# Editing a nanobody against a peptidase A2 domain protein

A lone tyrosine is the only aromatic residue on a patch of strands and loops otherwise dotted with prolines, threonines, alanines and arginines. The patch belongs to our target, a peptidase A2 domain-containing protein from Gammaproteobacteria.

Target sequence: MTSRALLTAIVALTATLPVPARAVEVTVPMELRGASTFYVTGAIPGTAPTAFMVDTGSSYMTINEETLQQLRAGGGVEFRREIVGILASGEERRVPIYRIPQMRLGGGCLLDDVEVAVFPGRTRQILGLNVLRRTAPFRFSVDPPVLTLSNCGQAPQQVAGSR

The binder is a 119-residue nanobody that starts as: QVQLVESGGGLVQAGGSLRLSCTASGRTDGIFFIAWFRQAPGKEREFLATVSWGFGITYYMDSVKGRFTISRDKGKNTVYLQMDSLKPEDTAVYYCTAIEDPEYQTYYWGQGTQVTVSS

Predicted starting complex, target first:
Amino acid sequence: MTSRALLTAIVALTATLPVPARAVEVTVPMELRGASTFYVTGAIPGTAPTAFMVDTGSSYMTINEETLQQLRAGGGVEFRREIVGILASGEERRVPIYRIPQMRLGGGCLLDDVEVAVFPGRTRQILGLNVLRRTAPFRFSVDPPVLTLSNCGQAPQQVAGSR
Amino acid sequence: QVQLVESGGGLVQAGGSLRLSCTASGRTDGIFFIAWFRQAPGKEREFLATVSWGFGITYYMDSVKGRFTISRDKGKNTVYLQMDSLKPEDTAVYYCTAIEDPEYQTYYWGQGTQVTVSS
Repeated sequence: MTSRALLTAIVALTATLPVPARAVEVTVPMELRGASTFYVTGAIPGTAPTAFMVDTGSSYMTINEETLQQLRAGGGVEFRREIVGILASGEERRVPIYRIPQMRLGGGCLLDDVEVAVFPGRTRQILGLNVLRRTAPFRFSVDPPVLTLSNCGQAPQQVAGSR
Repeated sequence: QVQLVESGGGLVQAGGSLRLSCTASGRTDGIFFIAWFRQAPGKEREFLATVSWGFGITYYMDSVKGRFTISRDKGKNTVYLQMDSLKPEDTAVYYCTAIEDPEYQTYYWGQGTQVTVSS
């Protein structure tokens, strides 16, 4: 009686790992004013050039009413909602959130679909965390004074699949 | 506390070029940006281009991108606007402005220089 030996072929399945796409990094020079306040150049199409204070302690990108008026004249801004903001005086104020179609930080960081809070008067304009988070990982360097931003040009609603 | 003087305007034929200059004097160490605006008759003032004073970062409105070039010479406290491929619709008074105070967005304006583009 001949025994039939079953030859088990082991097929080694080599998994090729996807090569990660490199994130686009943009370096934005900062200007130090006073002892500790850092500003970057920003542009919102249809408005005068502006400086934004870099502030991770602010939840929202902030513009003033004059900037909003310029944007309305050009169209493309959209009211979204109101939030409660706290002014430097400690006063609580309802402030509107608008969506703007596009903004640029420095020479090369283009961001679409940006939400901005609008504070009354000619108050300081702020690069806040809602925008900075979209550019994560970001690096804030004091010396040399530069802000390095990742993922410029990425839409704000890009979320990896469900986890 | 900043004074701005524009020069280089004039009459040019369509398709031609002009170079505008803006020289800053006074307390220039506080300037964040120098920008160019224009105002055509019966129209609102239009922002065109800006350069950051410290680092020379430039921005352009789409209406002039590719045709206009802003540059600066910090040693001469001067900003230039090179205007190429000029069109009749570029006819306006051109102003330079200095933006000094990021908190109040304080603007200093020159007196303007006339640019006229004939067809």

Every structure and binding effect here is computed by a model, not measured. Numbering is sequential along each chain and follows no antibody scheme. Each candidate edits the working design, the best so far. At first that is the starting nanobody, which the model cannot confidently place on the target.

1. True or false: Y59P would cost the binder some of its predicted binding? True, and the edit is dropped. Proline removes an aromatic ring and a backbone NH from CDR2, the second binding loop. That could disturb the local fold, but neither version has a reliable pose in which to check.

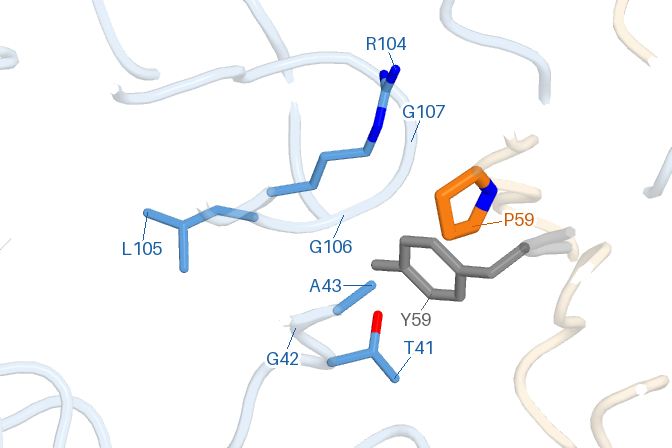
Y59P near target Thr41, Ala43 and Arg104, with the old side chain gray, the new one orange and the target's residues blue. In every panel, a dashed line is a polar contact in that particular model; the discussion ignores those that don't recur across predictions.

2. Following Y59R/I99A/Q105R, how does the candidate compare with the working design? It is predicted to bind worse. CDR2 and CDR3 each gain a positive charge, while Ile99 in CDR3 shrinks to alanine. With three edits at once and an uncertain placement, none can be singled out.

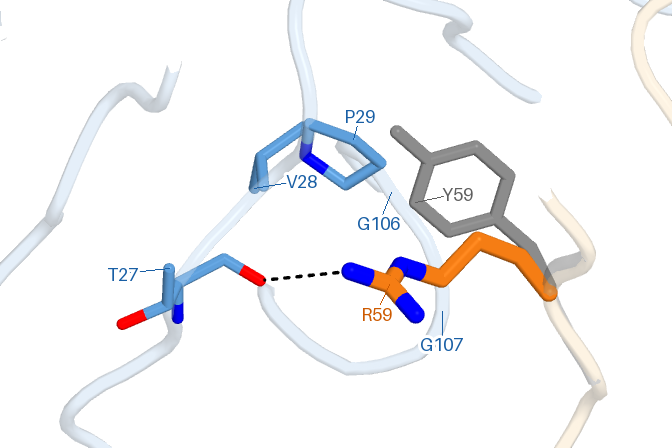
Y59R near target Thr27, Val28 and Pro29, with the old binder laid onto the new pose.

3. How does predicted affinity change with F33Q/Y59L/P102L? It falls. The binder gives up aromatic rings in CDR1 and CDR2, along with a proline that restricts the CDR3 backbone. Lost surface or an altered loop shape might matter, though there are no dependable contacts to say which.

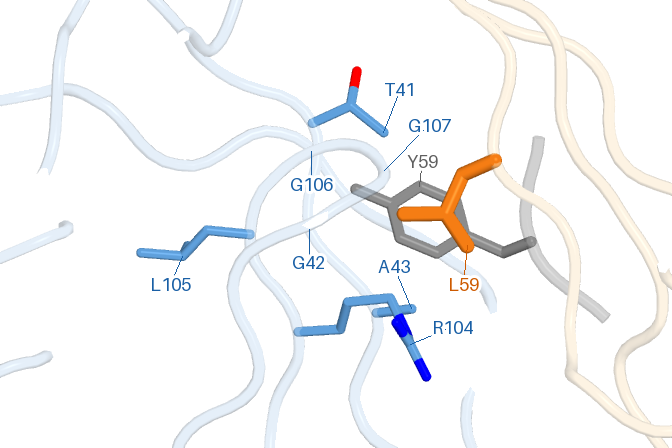
Y59L with target Thr41, Ala43, Arg104 and Gly106.

4. What does F33N do to the binder's predicted affinity? It lowers it. This edit isolates position 33 in CDR1, replacing a large hydrophobic ring with a small polar amide. The pose remains unresolved, but the result suggests that size or hydrophobicity is useful here.

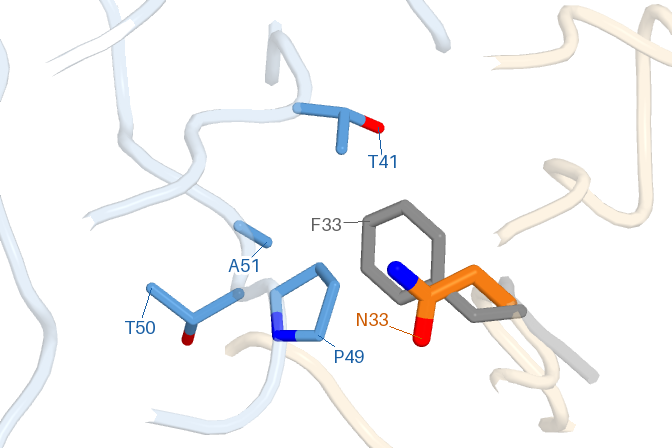
F33N with target Thr41, Pro49, Thr50 and Ala51.

5. Gain, loss or no change from F33Y? A predicted loss. Tyrosine keeps the CDR1 ring and adds only a hydroxyl, so being aromatic is apparently not enough. The position may prefer a wholly nonpolar side chain, an inference made without a trustworthy pose.

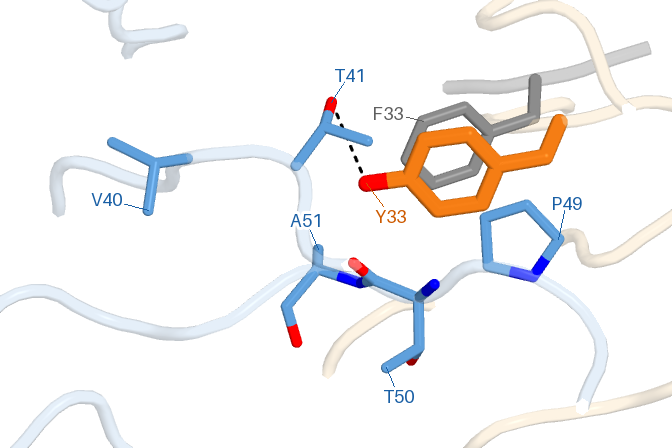
F33Y with target Val40, Thr41, Pro49, Thr50 and Ala51.

6. Should we expect F32S/I57F/Y107W to leave binding intact, or change it? The model expects a change for the worse. CDR1 trades a ring for a small hydroxyl group, while CDR2 and CDR3 take on bulkier aromatics. The candidate finds no settled position, so the cause stays open.

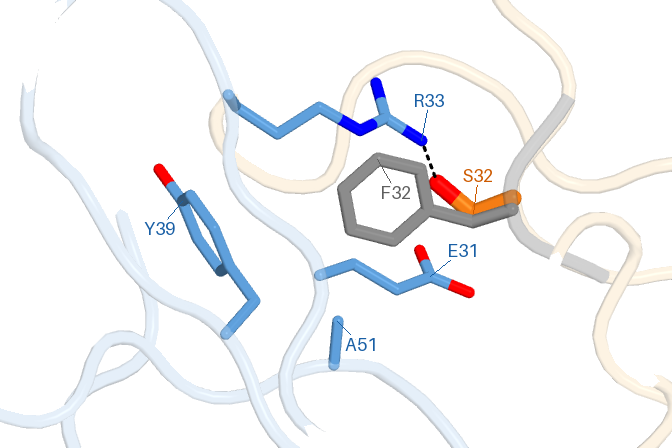
F32S with target Glu31, Arg33, Tyr39 and Ala51.

7. True or false: I31E would weaken predicted binding? True. A branched hydrophobic residue in CDR1 becomes a flexible, negatively charged one. Glutamate is costly to shield from water without a polar partner, but the placement is too doubtful to tell whether that applies.

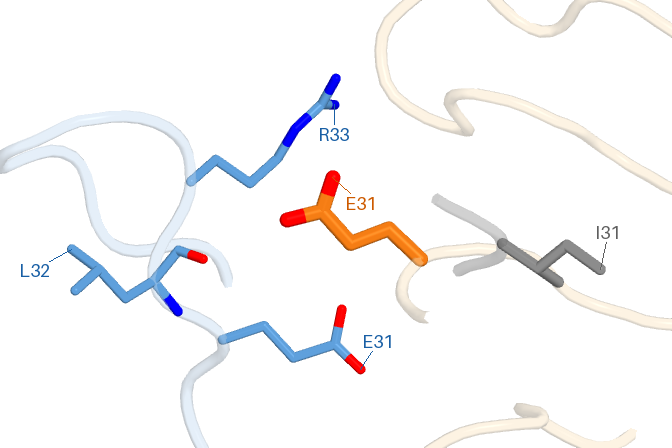
I31E with target Glu31, Leu32 and Arg33.

8. With Y59R alone, how does the binder compare with the working design? Its modelled binding is worse, again without a clear pose. Proline and arginine have now each fallen short as single edits at this CDR2 position. They have little in common, which suggests that losing the tyrosine is itself the cost.

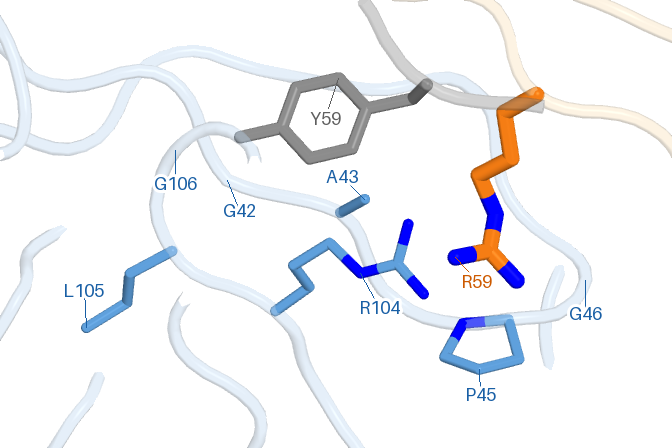
Y59R with target Ala43, Pro45, Gly46 and Arg104.

9. What change in predicted affinity results from F33E? It drops. Glutamate joins asparagine and tyrosine as a more polar replacement that does worse than the binder's Phe33. No firm contacts explain this, but all three fit a preference for a nonpolar side chain.

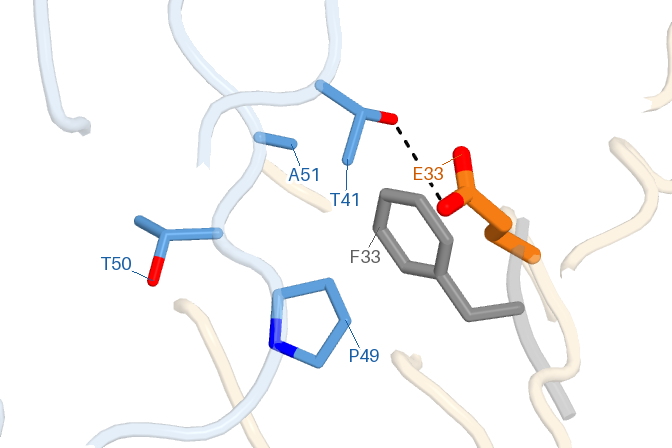
F33E with target Thr41, Pro49, Thr50 and Ala51.

10. What does F33N/F55L/Q105E do to computed affinity? It lowers it. CDR1 and CDR2 each lose a phenylalanine, and a CDR3 amide becomes an acid. Since F33N is unfavorable alone and the pose is still uncertain, we learn little about its two companions.

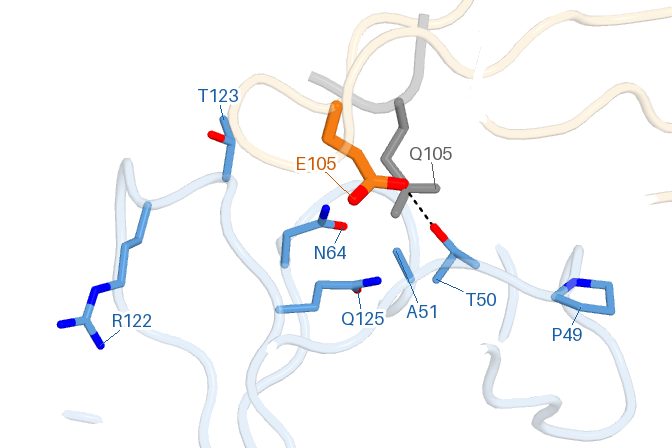
Q105E with target Thr50, Asn64, Arg122 and Gln125.

11. Is F32Y/F55Y/Y59H a gain, a loss or neither? A loss, by prediction. All three positions, one in CDR1 and two in CDR2, remain aromatic but become more polar. These loops may favor more hydrophobic rings, though no reliable interface supports that reading.

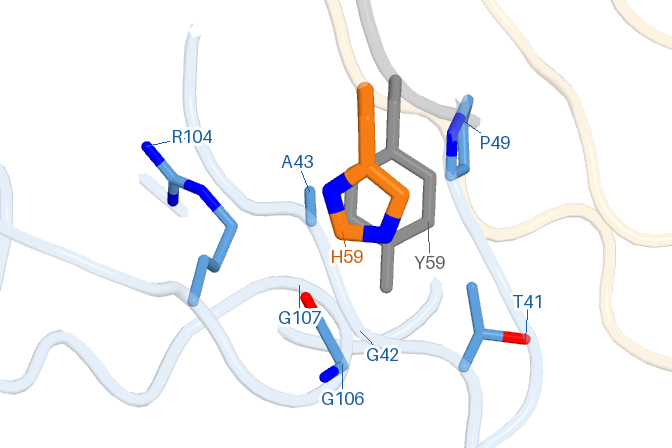
Y59H with target Thr41, Ala43, Pro49 and Arg104.

12. Should F32V/P102K/Y104F preserve binding or alter it? It alters predicted binding for the worse. The binder's Phe32 becomes smaller, while CDR3 exchanges a proline for a flexible, positive lysine and loses a hydroxyl. The complex is too poorly defined to divide up the blame.

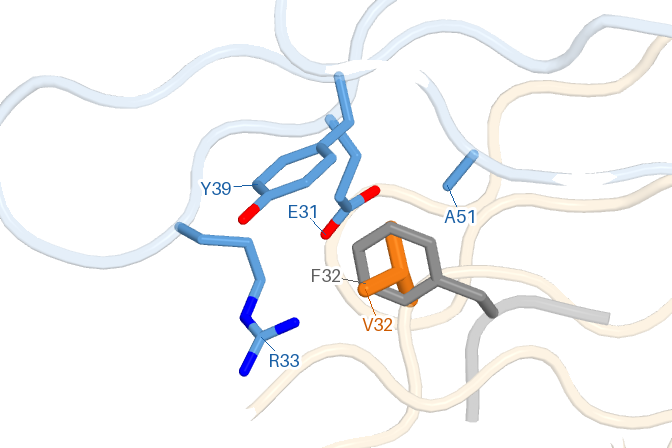
F32V with target Glu31, Arg33, Tyr39 and Ala51.

13. True or false: F33E/G54N/P102G would cost the binder some binding? True, in the model. CDR2 loses a glycine and CDR3 gains one, shifting where the backbone can flex, and placement stays uncertain. F33E is already unfavorable alone and could mask whatever the other two do. The starting sequence remains the working design.

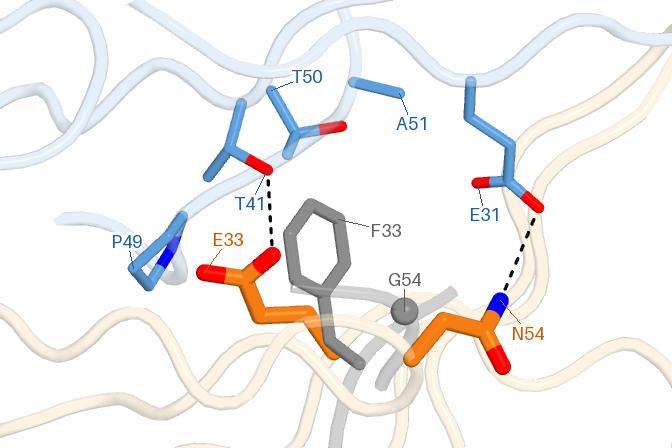
F33E and G54N with target Glu31, Thr41, Pro49, Thr50 and Ala51.

14. Following D101V, how does the candidate compare with the working design? It is predicted to bind better, and the edit is carried forward. With Asp101 in CDR3, the binder has no dependable pose. With Val101, it rests a compact hydrophobic side chain against the target's Tyr39 and Ala51. An aromatic ring and a methyl group offer little to compensate a buried negative charge, so valine plausibly suits this surface better than an aspartate of similar size.

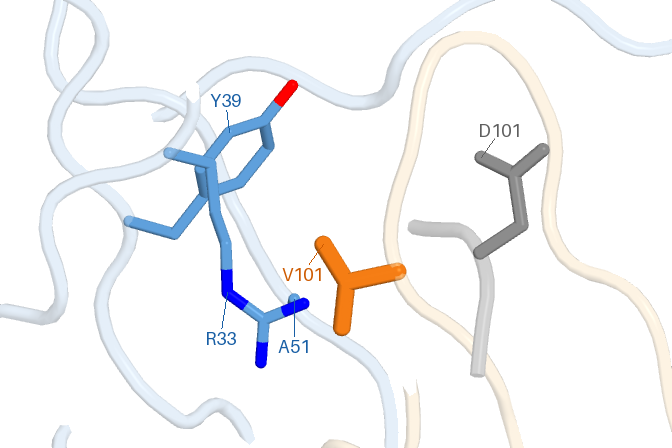
D101V with target Arg33, Tyr39 and Ala51.

15. How does predicted affinity respond to F33N now that the binder carries Val101? It falls sharply. In the working design, Phe33 lies against the target's Thr41, Pro49 and Thr50; with asparagine there, the model can no longer place the binder with confidence. A proline ring and threonine methyl groups are natural partners for phenylalanine. Disturbing that nonpolar contact could also explain the earlier losses with glutamate and tyrosine. Phe33 stays.

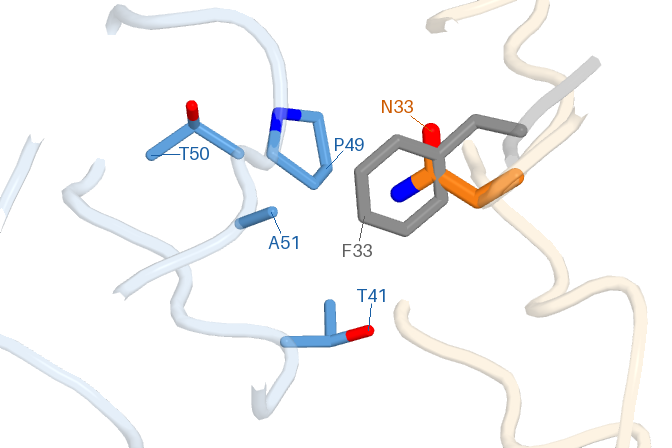
F33N in the Val101 binder, with target Thr41, Pro49, Thr50 and Ala51.

16. What does G54N/P102G/Q105E do to predicted affinity? It raises it greatly, and all three edits are kept. In CDR2, Gly54 has no consistent contact, whereas Asn54 hydrogen-bonds to the target's Glu31. In CDR3, Pro102 only grazes the target's Tyr39 and Arg124, whereas Gly102 uses its backbone to hydrogen-bond to that tyrosine. Glycine has flexibility and a backbone NH that proline lacks, either of which might help. The binder's Gln105 touches and hydrogen-bonds to target Thr50; Glu105 instead bonds to target Asn64 and Gln125, whose amides suit a carboxylate, and pairs backbone to backbone with target Arg122. Elsewhere, binder Phe55 gains contact with target Met30, binder Tyr59 bonds to the backbone of target Gly46, and binder Met61 settles against that glycine, while Val101 loses touch with target Ala51. No edit can take the credit alone. All three appeared in earlier losing candidates, but those lacked both Phe33 and Val101.

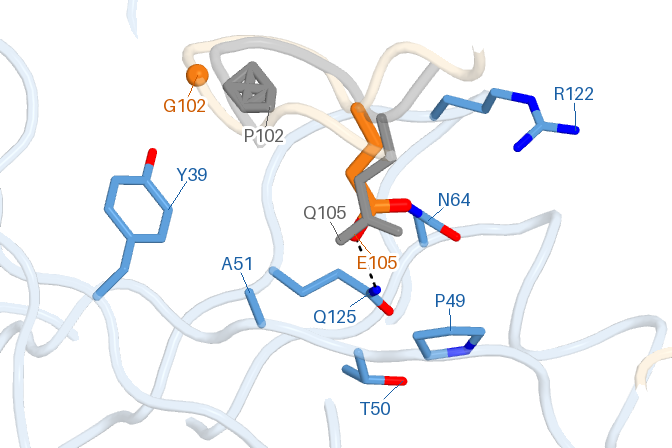
Q105E and P102G with target Tyr39, Thr50, Asn64, Arg122 and Gln125.

The best design overall is candidate 16, which carries G54N/D101V/P102G/Q105E. It is predicted to bind far better than the start, and its interface is modelled with confidence.

Final sequence: QVQLVESGGGLVQAGGSLRLSCTASGRTDGIFFIAWFRQAPGKEREFLATVSWNFGITYYMDSVKGRFTISRDKGKNTVYLQMDSLKPEDTAVYYCTAIEVGEYETYYWGQGTQVTVSS

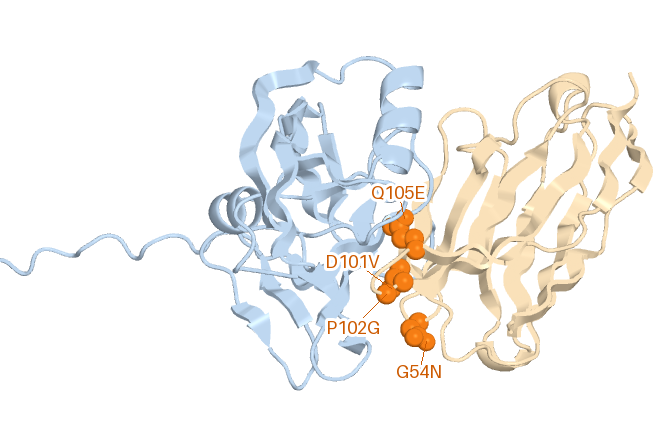
The whole final complex, with the target pale blue, the binder pale orange and the side chains that differ from the start as orange spheres.

What does this target want from a binder? The predictions favor hydrophobic cover over its strands and the loop around its Pro49. Binder Phe33 has the clearest support, meeting target Thr41, Pro49, Thr50 and Ala51. Beside it, binder Phe32 spans a patch including target Tyr39 and Val40, while the binder's Phe47 and Ile99 also touch Pro49. Position 101 favors valine over aspartate against target Tyr39, and position 59 favors tyrosine, which both leans on target Ala43 and bonds to the Gly46 backbone.

Around that core, the predictions favor hydrogen bonds: an amide at binder position 54 for target Glu31, glycine at 102 for target Tyr39, and a carboxylate at 105 for target Asn64 and Gln125. These three are supported only as a set. The predictions argue against added polarity at binder position 33, even one hydroxyl, against an acid at 31 or 101, and against proline or arginine at 59.